Researcher: The target is a DUF4180 domain-containing protein from Rhizobiaceae.

Target sequence: MTNTMEIAGTNVLVLAVDGPPIATEADGNDVISEAFSTEAQLIAIPVERLGPDFLRLETRLAGTVFQKFVNYHLRCAIVGDIAPLLENSKALTDFVRETNKGRSIWFLASLDDLRAKLTRMSA

Starting nanobody, numbered sequentially: QVKLQQSGGGLVQPGGSLRLSCAASESLTRQTLIGWYRQAPGNQRELVATIRSARFTTYADSVKGRFTISRDNAKNTVYLQMNNLEPGDTAVYYCNLRIFKRGVDPLEYWGQGTQVTVSS

In silico complex, binder last:
């Protein structure tokens, strides 16, 4: 269902594209538990695994889950094409831009982009 | 419920060393995040160090290179080795334990606190 792999010196839990949606705070807790059991430092979540309300900012779901990751010293990459979601939401576009400026949570197009980012941070 | 018993601490001169201990009443597993926090008078409690395993530790910038967190799973105990202590390290130190299980919010436990005083 999911794999761990080492990317640029970081142990990454890569969630499978196929699987239950991350739709609630409890689903976020399940991901955190798996990250601990696999000794992952970073969680790579394909956009296909996000429930339909995850990036609706009025739900506060993304913010809550991301803050938990940060609080428990886990990093997270949302991996995939979110351009369609951004076209109709200035708030989400601003959220993604500001989030990507940090060192913990990123929206990236691919695992290759994740490798590049982690390599730059370790240099 | 998990109980955390702290020991160690005390008065030390600048440049000195202390080792703090935190013994848990239950087994420490991979599902366990353990940390040390400190609180000086008039300040908010701040993170000092965390450990998941020997490979996965974090440190506050102010203590990097001077403090080392470690765990001994056979003794269910976590340690904070504090070297080259400075007056700014004076605080009450608390150990914290979080347990992550599927389907529930993490459980959190705190130790009773241990005073560390760095002064001549």
């Amino acid at each position: 269902m999911t794999n761990t792999m080492e990317i640029a010196g970081t142990n990454v839990l890569v969630l499978a594209v196929d699987g239950p949606p991350i739709a609630t705070e409890a689903d976020g807790n399940d991901v955190i538990s798996e990250a601990f059991s696999t000794e992952a430092q970073l969680i790579a979540i394909p956009v296909e695994r996000l429930g339909p309300d995850f990036l609706r900012l009025e739900t506060r779901l993304a913010g809550t889950v991301f803050q938990k990751f940060v609080n428990y010293h886990l990093r997270c990459a949302i991996v995939g094409d979110i351009a369609p979601l951004l076209e109709n939401s200035k708030a989400l576009t601003d959220f993604v831009r500001e989030t990507n400026k940090g060192r913990s949570i990123w929206f990236l197009a691919s695992l290759d982009d994740l490798r590049a980012k982690l390599t730059r941070m370790s240099a | 419920q998990v109980k955390l018993q702290q020991s160690g601490g005390g008065l030390v001169q600048p440049g000195g060393s202390l080792r703090l201990s935190c013994a848990a009443s239950e087994s420490l597993t991979r599902q366990t995040l353990i940390g040390w926090y400190r609180q000086a008078p008039g300040n908010q409690r701040e993170l000092v160090a965390t450990i998941r395993s020997a490979r996965f530790t974090t440190y506050a910038d102010s203590v990097k290179g001077r403090f080392t967190i470690s765990r001994d799973n056979a003794k269910n105990t976590v340690y904070l080795q504090m070297n080259n202590l400075e007056p700014g390290d004076t605080a009450v130190y608390y150990c914290n334990l979080r347990i992550f299980k599927r389907g529930v919010d993490p459980l959190e436990y705190w130790g009773q606190g241990t005073q560390v005083t760095v002064s001549s």

Modeller: All structures and binding outcomes here are predictions, with no measurements behind them.

Researcher: Binder T50 and T58, in CDR2, both rest against target H73. True or false: with T50→Y + T58→L, the nanobody binds less well than the starting sequence.

Modeller: True, predicted binding is far weaker, with no reliable pose. Two larger side chains may crowd H73.

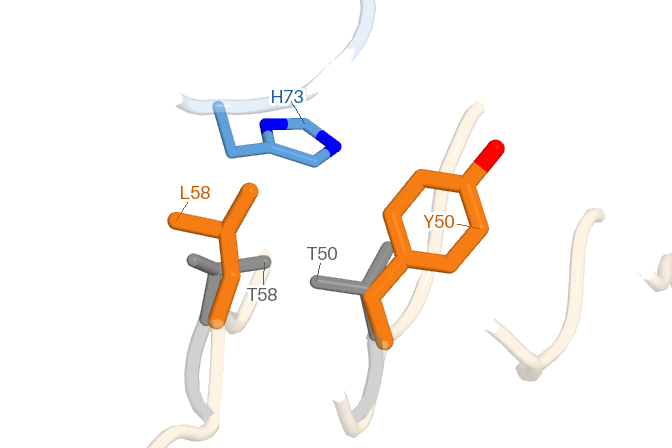
T50→Y + T58→L overlaid on the earlier pose near H73, with old side chains gray, new ones orange and target residues blue. These views use one predicted model apiece and draw its polar contacts as dashes; some don't hold up in repeat predictions, and the text doesn't count them.

Researcher: In CDR3, F100 packs against target I32, F36 and Y72, while V104 grazes N29. How does F100→R + V104→L rank against the parent sequence?

Modeller: The parent is predicted to bind much more strongly. The variant has no dependable placement, plausibly because arginine puts charge on a hydrophobic patch.

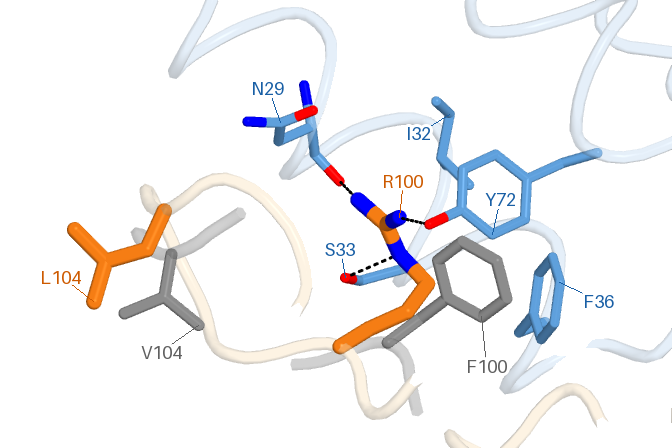
F100→R + V104→L beside target N29, I32, F36 and Y72.

Researcher: T32 in CDR1 brushes target F36. R52 in CDR2 packs against F36 and hydrogen-bonds to the target backbone at A35 and A40. Is T32→I + R52→K an upgrade?

Modeller: Yes, a predicted upgrade, and it becomes the parent sequence. K52 keeps F36 but bonds to the target's H73 backbone instead, while binder R30 loses its packing against E39. Binder I32 remains peripheral, so lysine's new partner may explain the gain, though neither mutation is isolated.

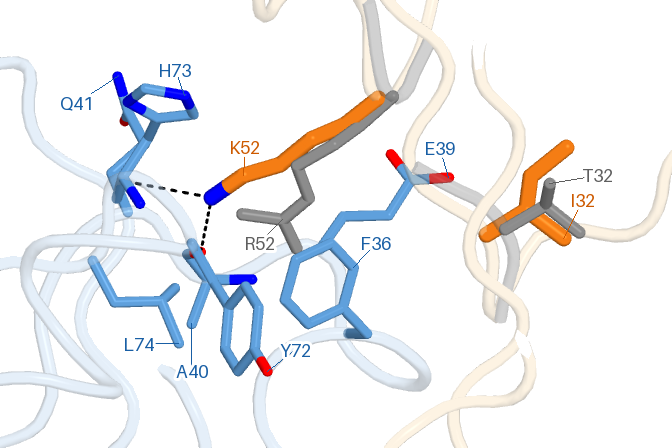
T32→I + R52→K near target F36, A40 and H73.

Researcher: Binder F56 lies against target E39 and Q41, and R102 forms a salt bridge with target D30. After F56→K + R102→F, how well does it bind?

Modeller: Probably far less well, and its position is uncertain. Phenylalanine cannot pair with D30's charge, and lysine gives up an aromatic face.

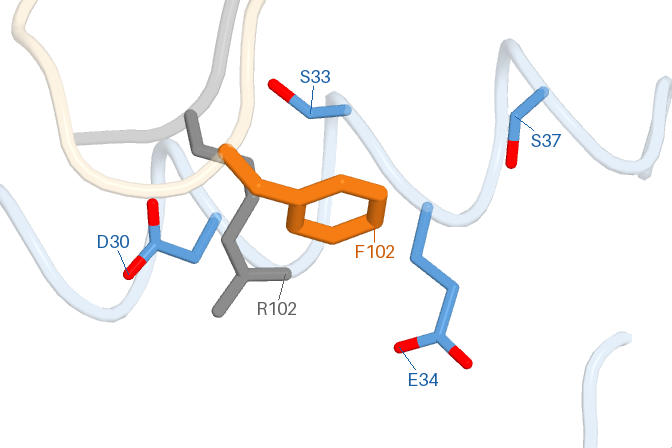
R102→F beside target D30, S33, E34 and S37.

Researcher: In CDR1, R30 skims target F36, S37 and E39, while Q31 hydrogen-bonds to S33 and touches S37. True or false: R30→I + Q31→T weakens binding.

Modeller: True, the prediction is much worse, without a credible pose. Shorter, branched side chains may suit this largely polar edge poorly.

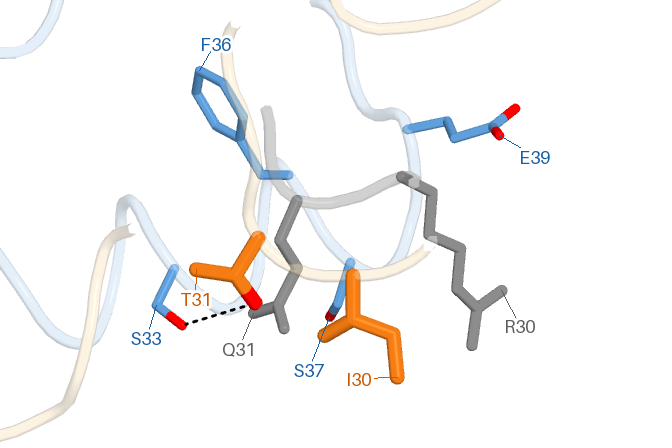
R30→I + Q31→T near target S33, F36, S37 and E39.

Researcher: Binder R55 has no steady target contact, and T58 touches H73. Which binds more strongly, R55→G + T58→N or the parent?

Modeller: The variant appears stronger in the prediction and is carried forward. N58 still touches H73, and G55 makes no lasting contact. Binder T50 gains a hydrogen bond to H73, and K52 one to target Y72's backbone. Binder Q31 trades its S33 bond for packing against F36. Glycine's flexibility or asparagine's shape may let CDR2 settle better.

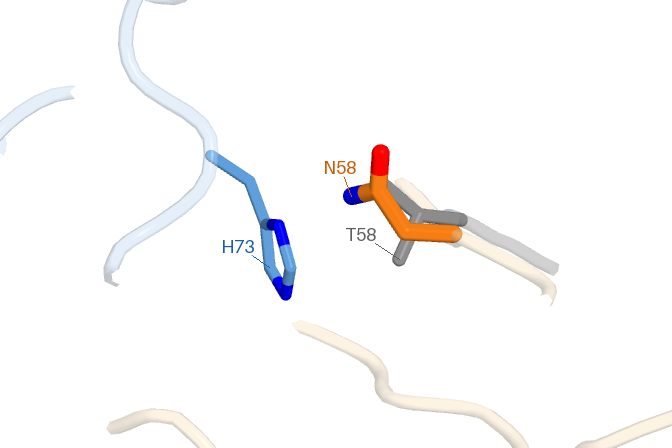
T58→N beside target H73.

Researcher: Binder G103 bonds through its backbone to target D30. D105 forms a salt bridge with target K68 but sits near the like-charged E25. Is G103→V + D105→Q an upgrade?

Modeller: No, a steep predicted downgrade, with no clear docking. Glutamine removes the repulsion but also the charge pairing, and valine may distort a turn that needs glycine.

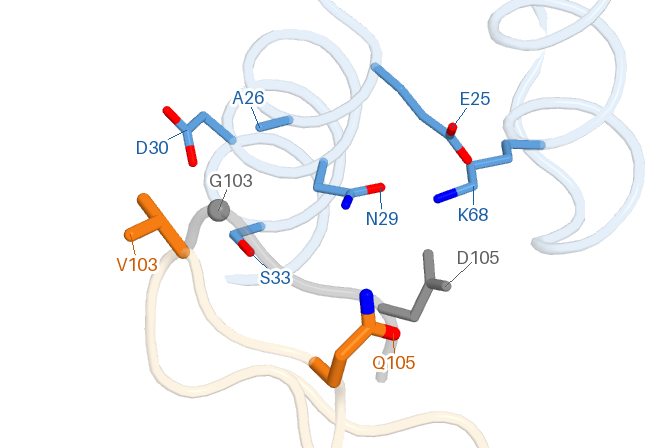
G103→V + D105→Q near target E25, N29, D30 and K68.

Researcher: L33 in CDR1 nestles against target F36, Y72 and H73, and D105 pairs with K68. How well does L33→Y + D105→E bind?

Modeller: Probably much less well, and no trustworthy pose emerges. Tyrosine may fit awkwardly among those rings, while glutamate keeps the charge but changes its reach.

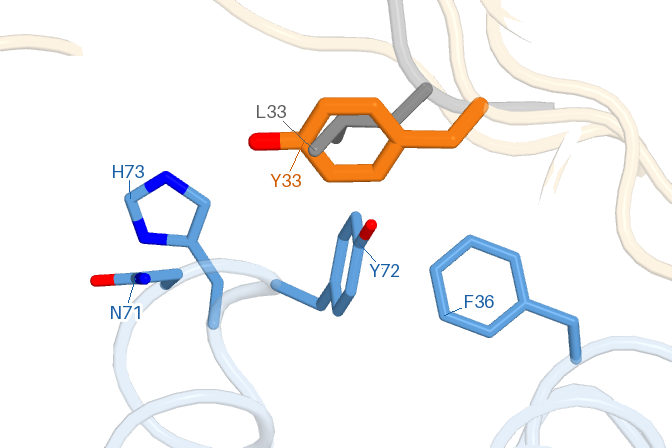
L33→Y among target F36, N71, Y72 and H73.

Researcher: F100 covers target I32, F36 and Y72, and binder P106 also meets Y72. True or false: F100→E + P106→F binds less well than the parent.

Modeller: True, by a wide predicted margin, with the placement unresolved. Burying glutamate is likely costly, and losing proline may loosen CDR3.

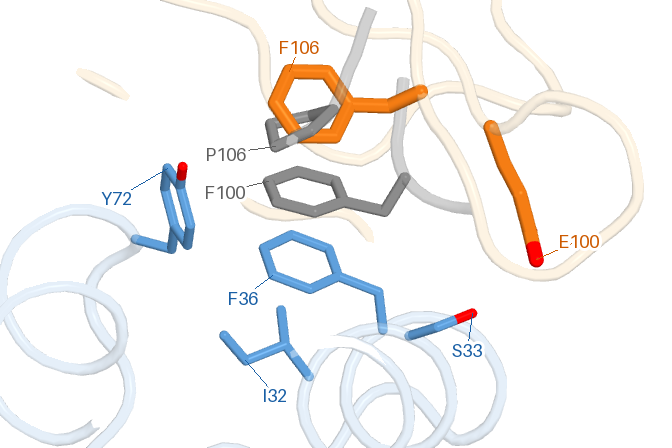
F100→E + P106→F overlaid on the earlier pose near target I32, F36 and Y72.

Researcher: Binder F56 now packs against only target Q41, and D105 pairs with K68. Where does F56→W + D105→V rank?

Modeller: The parent is predicted to be far stronger, and the variant finds no convincing pose. Valine cannot form the salt bridge, and tryptophan may be too bulky.

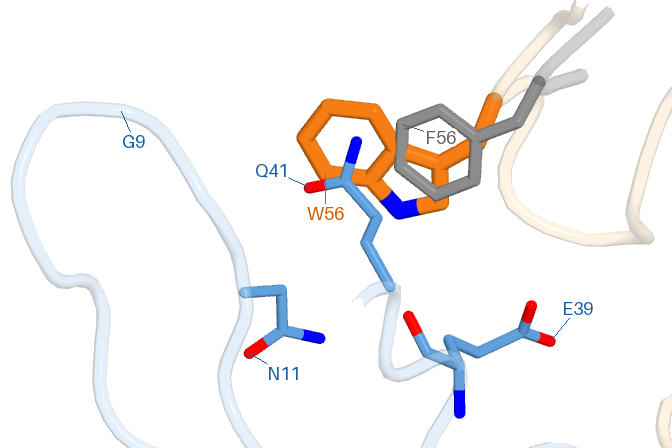
F56→W near target G9, N11, E39 and Q41.

Researcher: K52 touches target F36 and bonds to the Y72 and H73 backbone, while F56 rests on Q41. Is K52→V + F56→L an upgrade?

Modeller: No, a large predicted downgrade, with no reliable binding position. Valine lacks lysine's reach and hydrogen-bonding amine, which probably matters here.

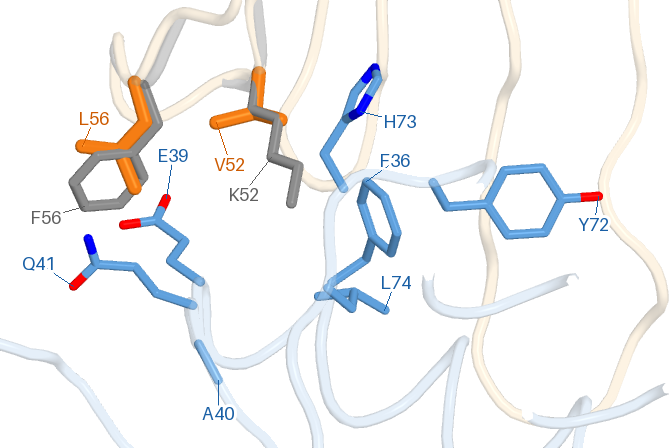
K52→V + F56→L overlaid on the earlier pose near target F36, Q41, Y72 and H73.

Researcher: Binder Q31 contacts target F36 and S37, and K101 in CDR3 grazes N29 and S33. After Q31→N + K101→R, how well does it bind?

Modeller: Probably better, and this is the new parent. N31 keeps touching S37 and hydrogen-bonds to its backbone, while binder R30 gains a salt bridge with target E39. R101 stays marginal. The shorter amide may seat CDR1 better, though the credit cannot be divided.

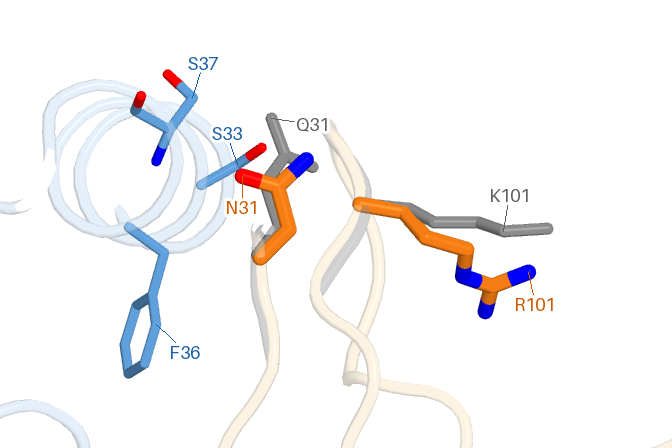
Q31→N + K101→R near target S33, F36 and S37.

Researcher: F100 sits on target I32, F36 and Y72, and R101 brushes N29 and S33. True or false: F100→R + R101→L weakens binding.

Modeller: True, predicted binding falls sharply and the pose is uncertain. Charge at binder position 100 again looks the likely problem.

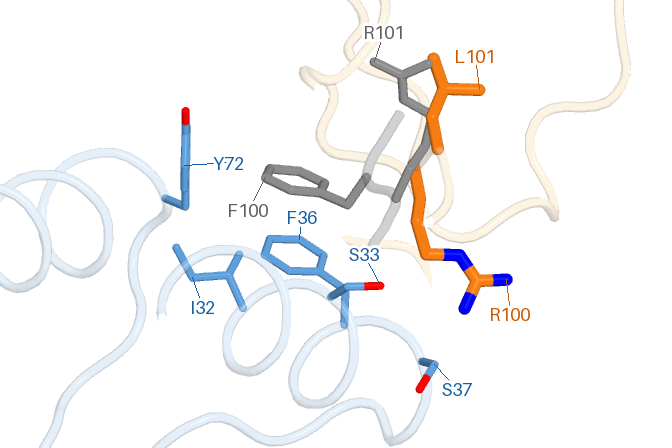
F100→R + R101→L overlaid on the earlier pose near target I32, F36 and Y72.

Researcher: K52 packs against target F36 and H73 and bonds to the Y72 and H73 backbone. N58 touches H73. Which is stronger, K52→W + N58→Y or the parent?

Modeller: The parent, by far, in the prediction. Both rings keep their predecessors' packing partners, but the backbone bonds vanish and binder L33 loses H73. Bulk apparently cannot replace those bonds.

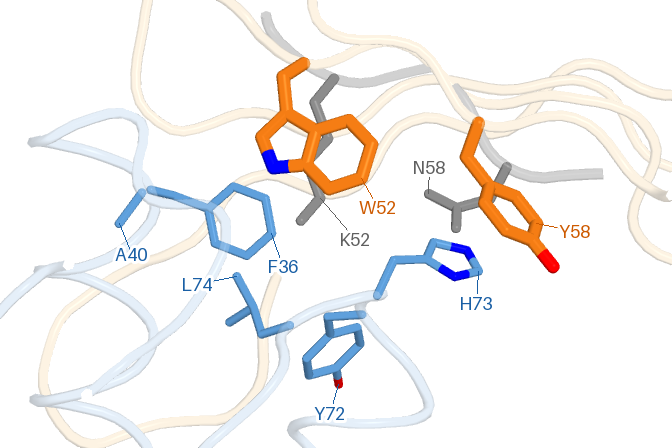
K52→W + N58→Y near target F36, Y72 and H73.

Researcher: L33 meets target F36, Y72 and H73, and R102 pairs with D30. Is L33→I + R102→H an upgrade?

Modeller: No, a major predicted downgrade, lacking a dependable pose. Histidine is short and mostly neutral, so likely a poor partner for D30. Isoleucine's branching may also fit less well.

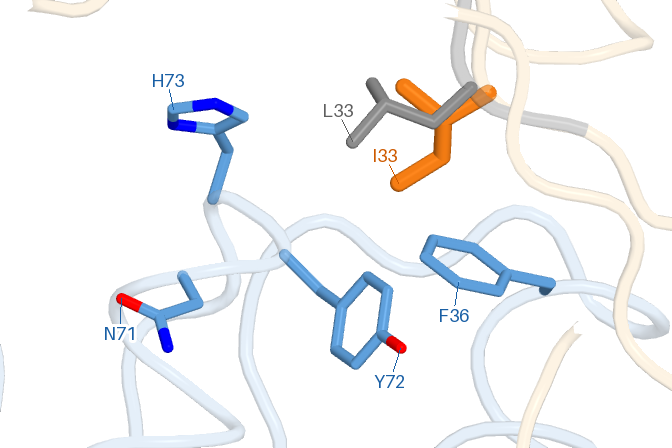
L33→I beside target F36, N71, Y72 and H73.

Researcher: Binder N58 touches target H73, and R98 in CDR3 lies against Y72. How well does N58→I + R98→L bind?

Modeller: Probably much less well. Both contacts persist, and binder A54's backbone gains a bond to target E39. However, T50's hydrogen bond to H73 and K52's to Y72 disappear, suggesting that CDR2 shifts unfavorably.

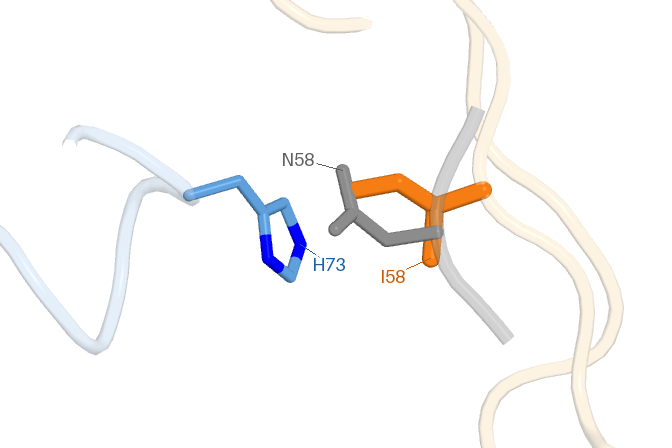
N58→I beside target H73.

Researcher: L33 packs against target F36, Y72 and H73, while K52 touches F36 and H73 and bonds to the Y72 and H73 backbone. True or false: L33→Y + K52→R binds less well.

Modeller: True, it is predicted to be far weaker. Y33 keeps leucine's partners and adds a bond to H73. R52 returns to the target's A35 and A40 backbone, and CDR2 makes more contact with E39. But binder T50 loses H73 and N31 loses its packing against S37, so the new contacts may come at the expense of a better arrangement.

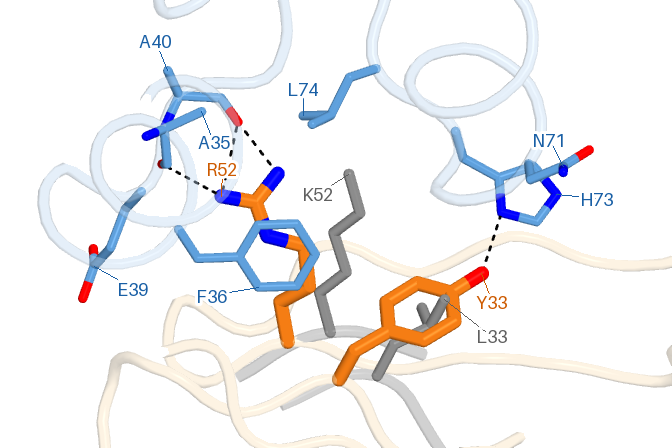
L33→Y + K52→R near target A35, F36, E39, A40 and H73.

Researcher: N58 touches target H73, and D105 pairs with K68 near E25. How does N58→Y + D105→H rank against the parent?

Modeller: The parent is predicted to bind more strongly. Y58 keeps H73 and H105 hydrogen-bonds to K68, but the K68 salt bridge goes, as do R102's contacts with D30 and T50's packing against H73. Losing both CDR3 charge pairs probably outweighs any relief near E25.

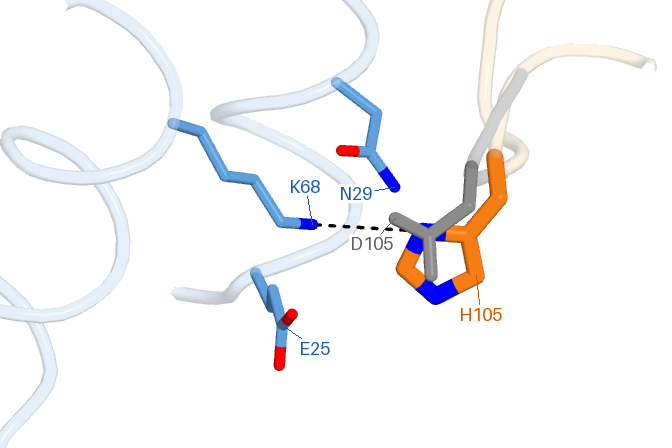
D105→H near target E25, N29 and K68.

Researcher: Which design is best overall, and what does this target want?

Modeller: The best carries Q31→N + T32→I + R52→K + R55→G + T58→N + K101→R. It is predicted to bind far better than the start, with a confidently modelled interface.

Final sequence: QVKLQQSGGGLVQPGGSLRLSCAASESLTRNILIGWYRQAPGNQRELVATIKSAGFTNYADSVKGRFTISRDNAKNTVYLQMNNLEPGDTAVYYCNLRIFRRGVDPLEYWGQGTQVTVSS

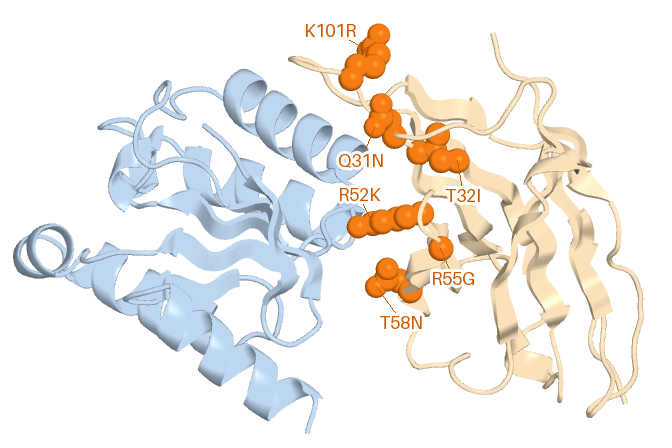
The final complex, with the target pale blue, the binder pale orange and changed side chains as orange spheres.

Modeller: Mutations come in pairs, so individual preferences are inferences. The predictions favor covering target I32, F36 and Y72 with binder F100 and L33, supported by R98 and P106. Around target H73, they favor small polar T50 and N58, with K52 bonding to the backbone. At the rim, they favor N31 against target S37, F56 against Q41 and G103 bonding to the N29 and D30 stretch. Binder R30, R102 and D105 supply opposite charges for target E39, D30 and K68. They disfavor charge at binder position 100, bulky or hydrophobic replacements around H73, and giving up the CDR3 salt bridges.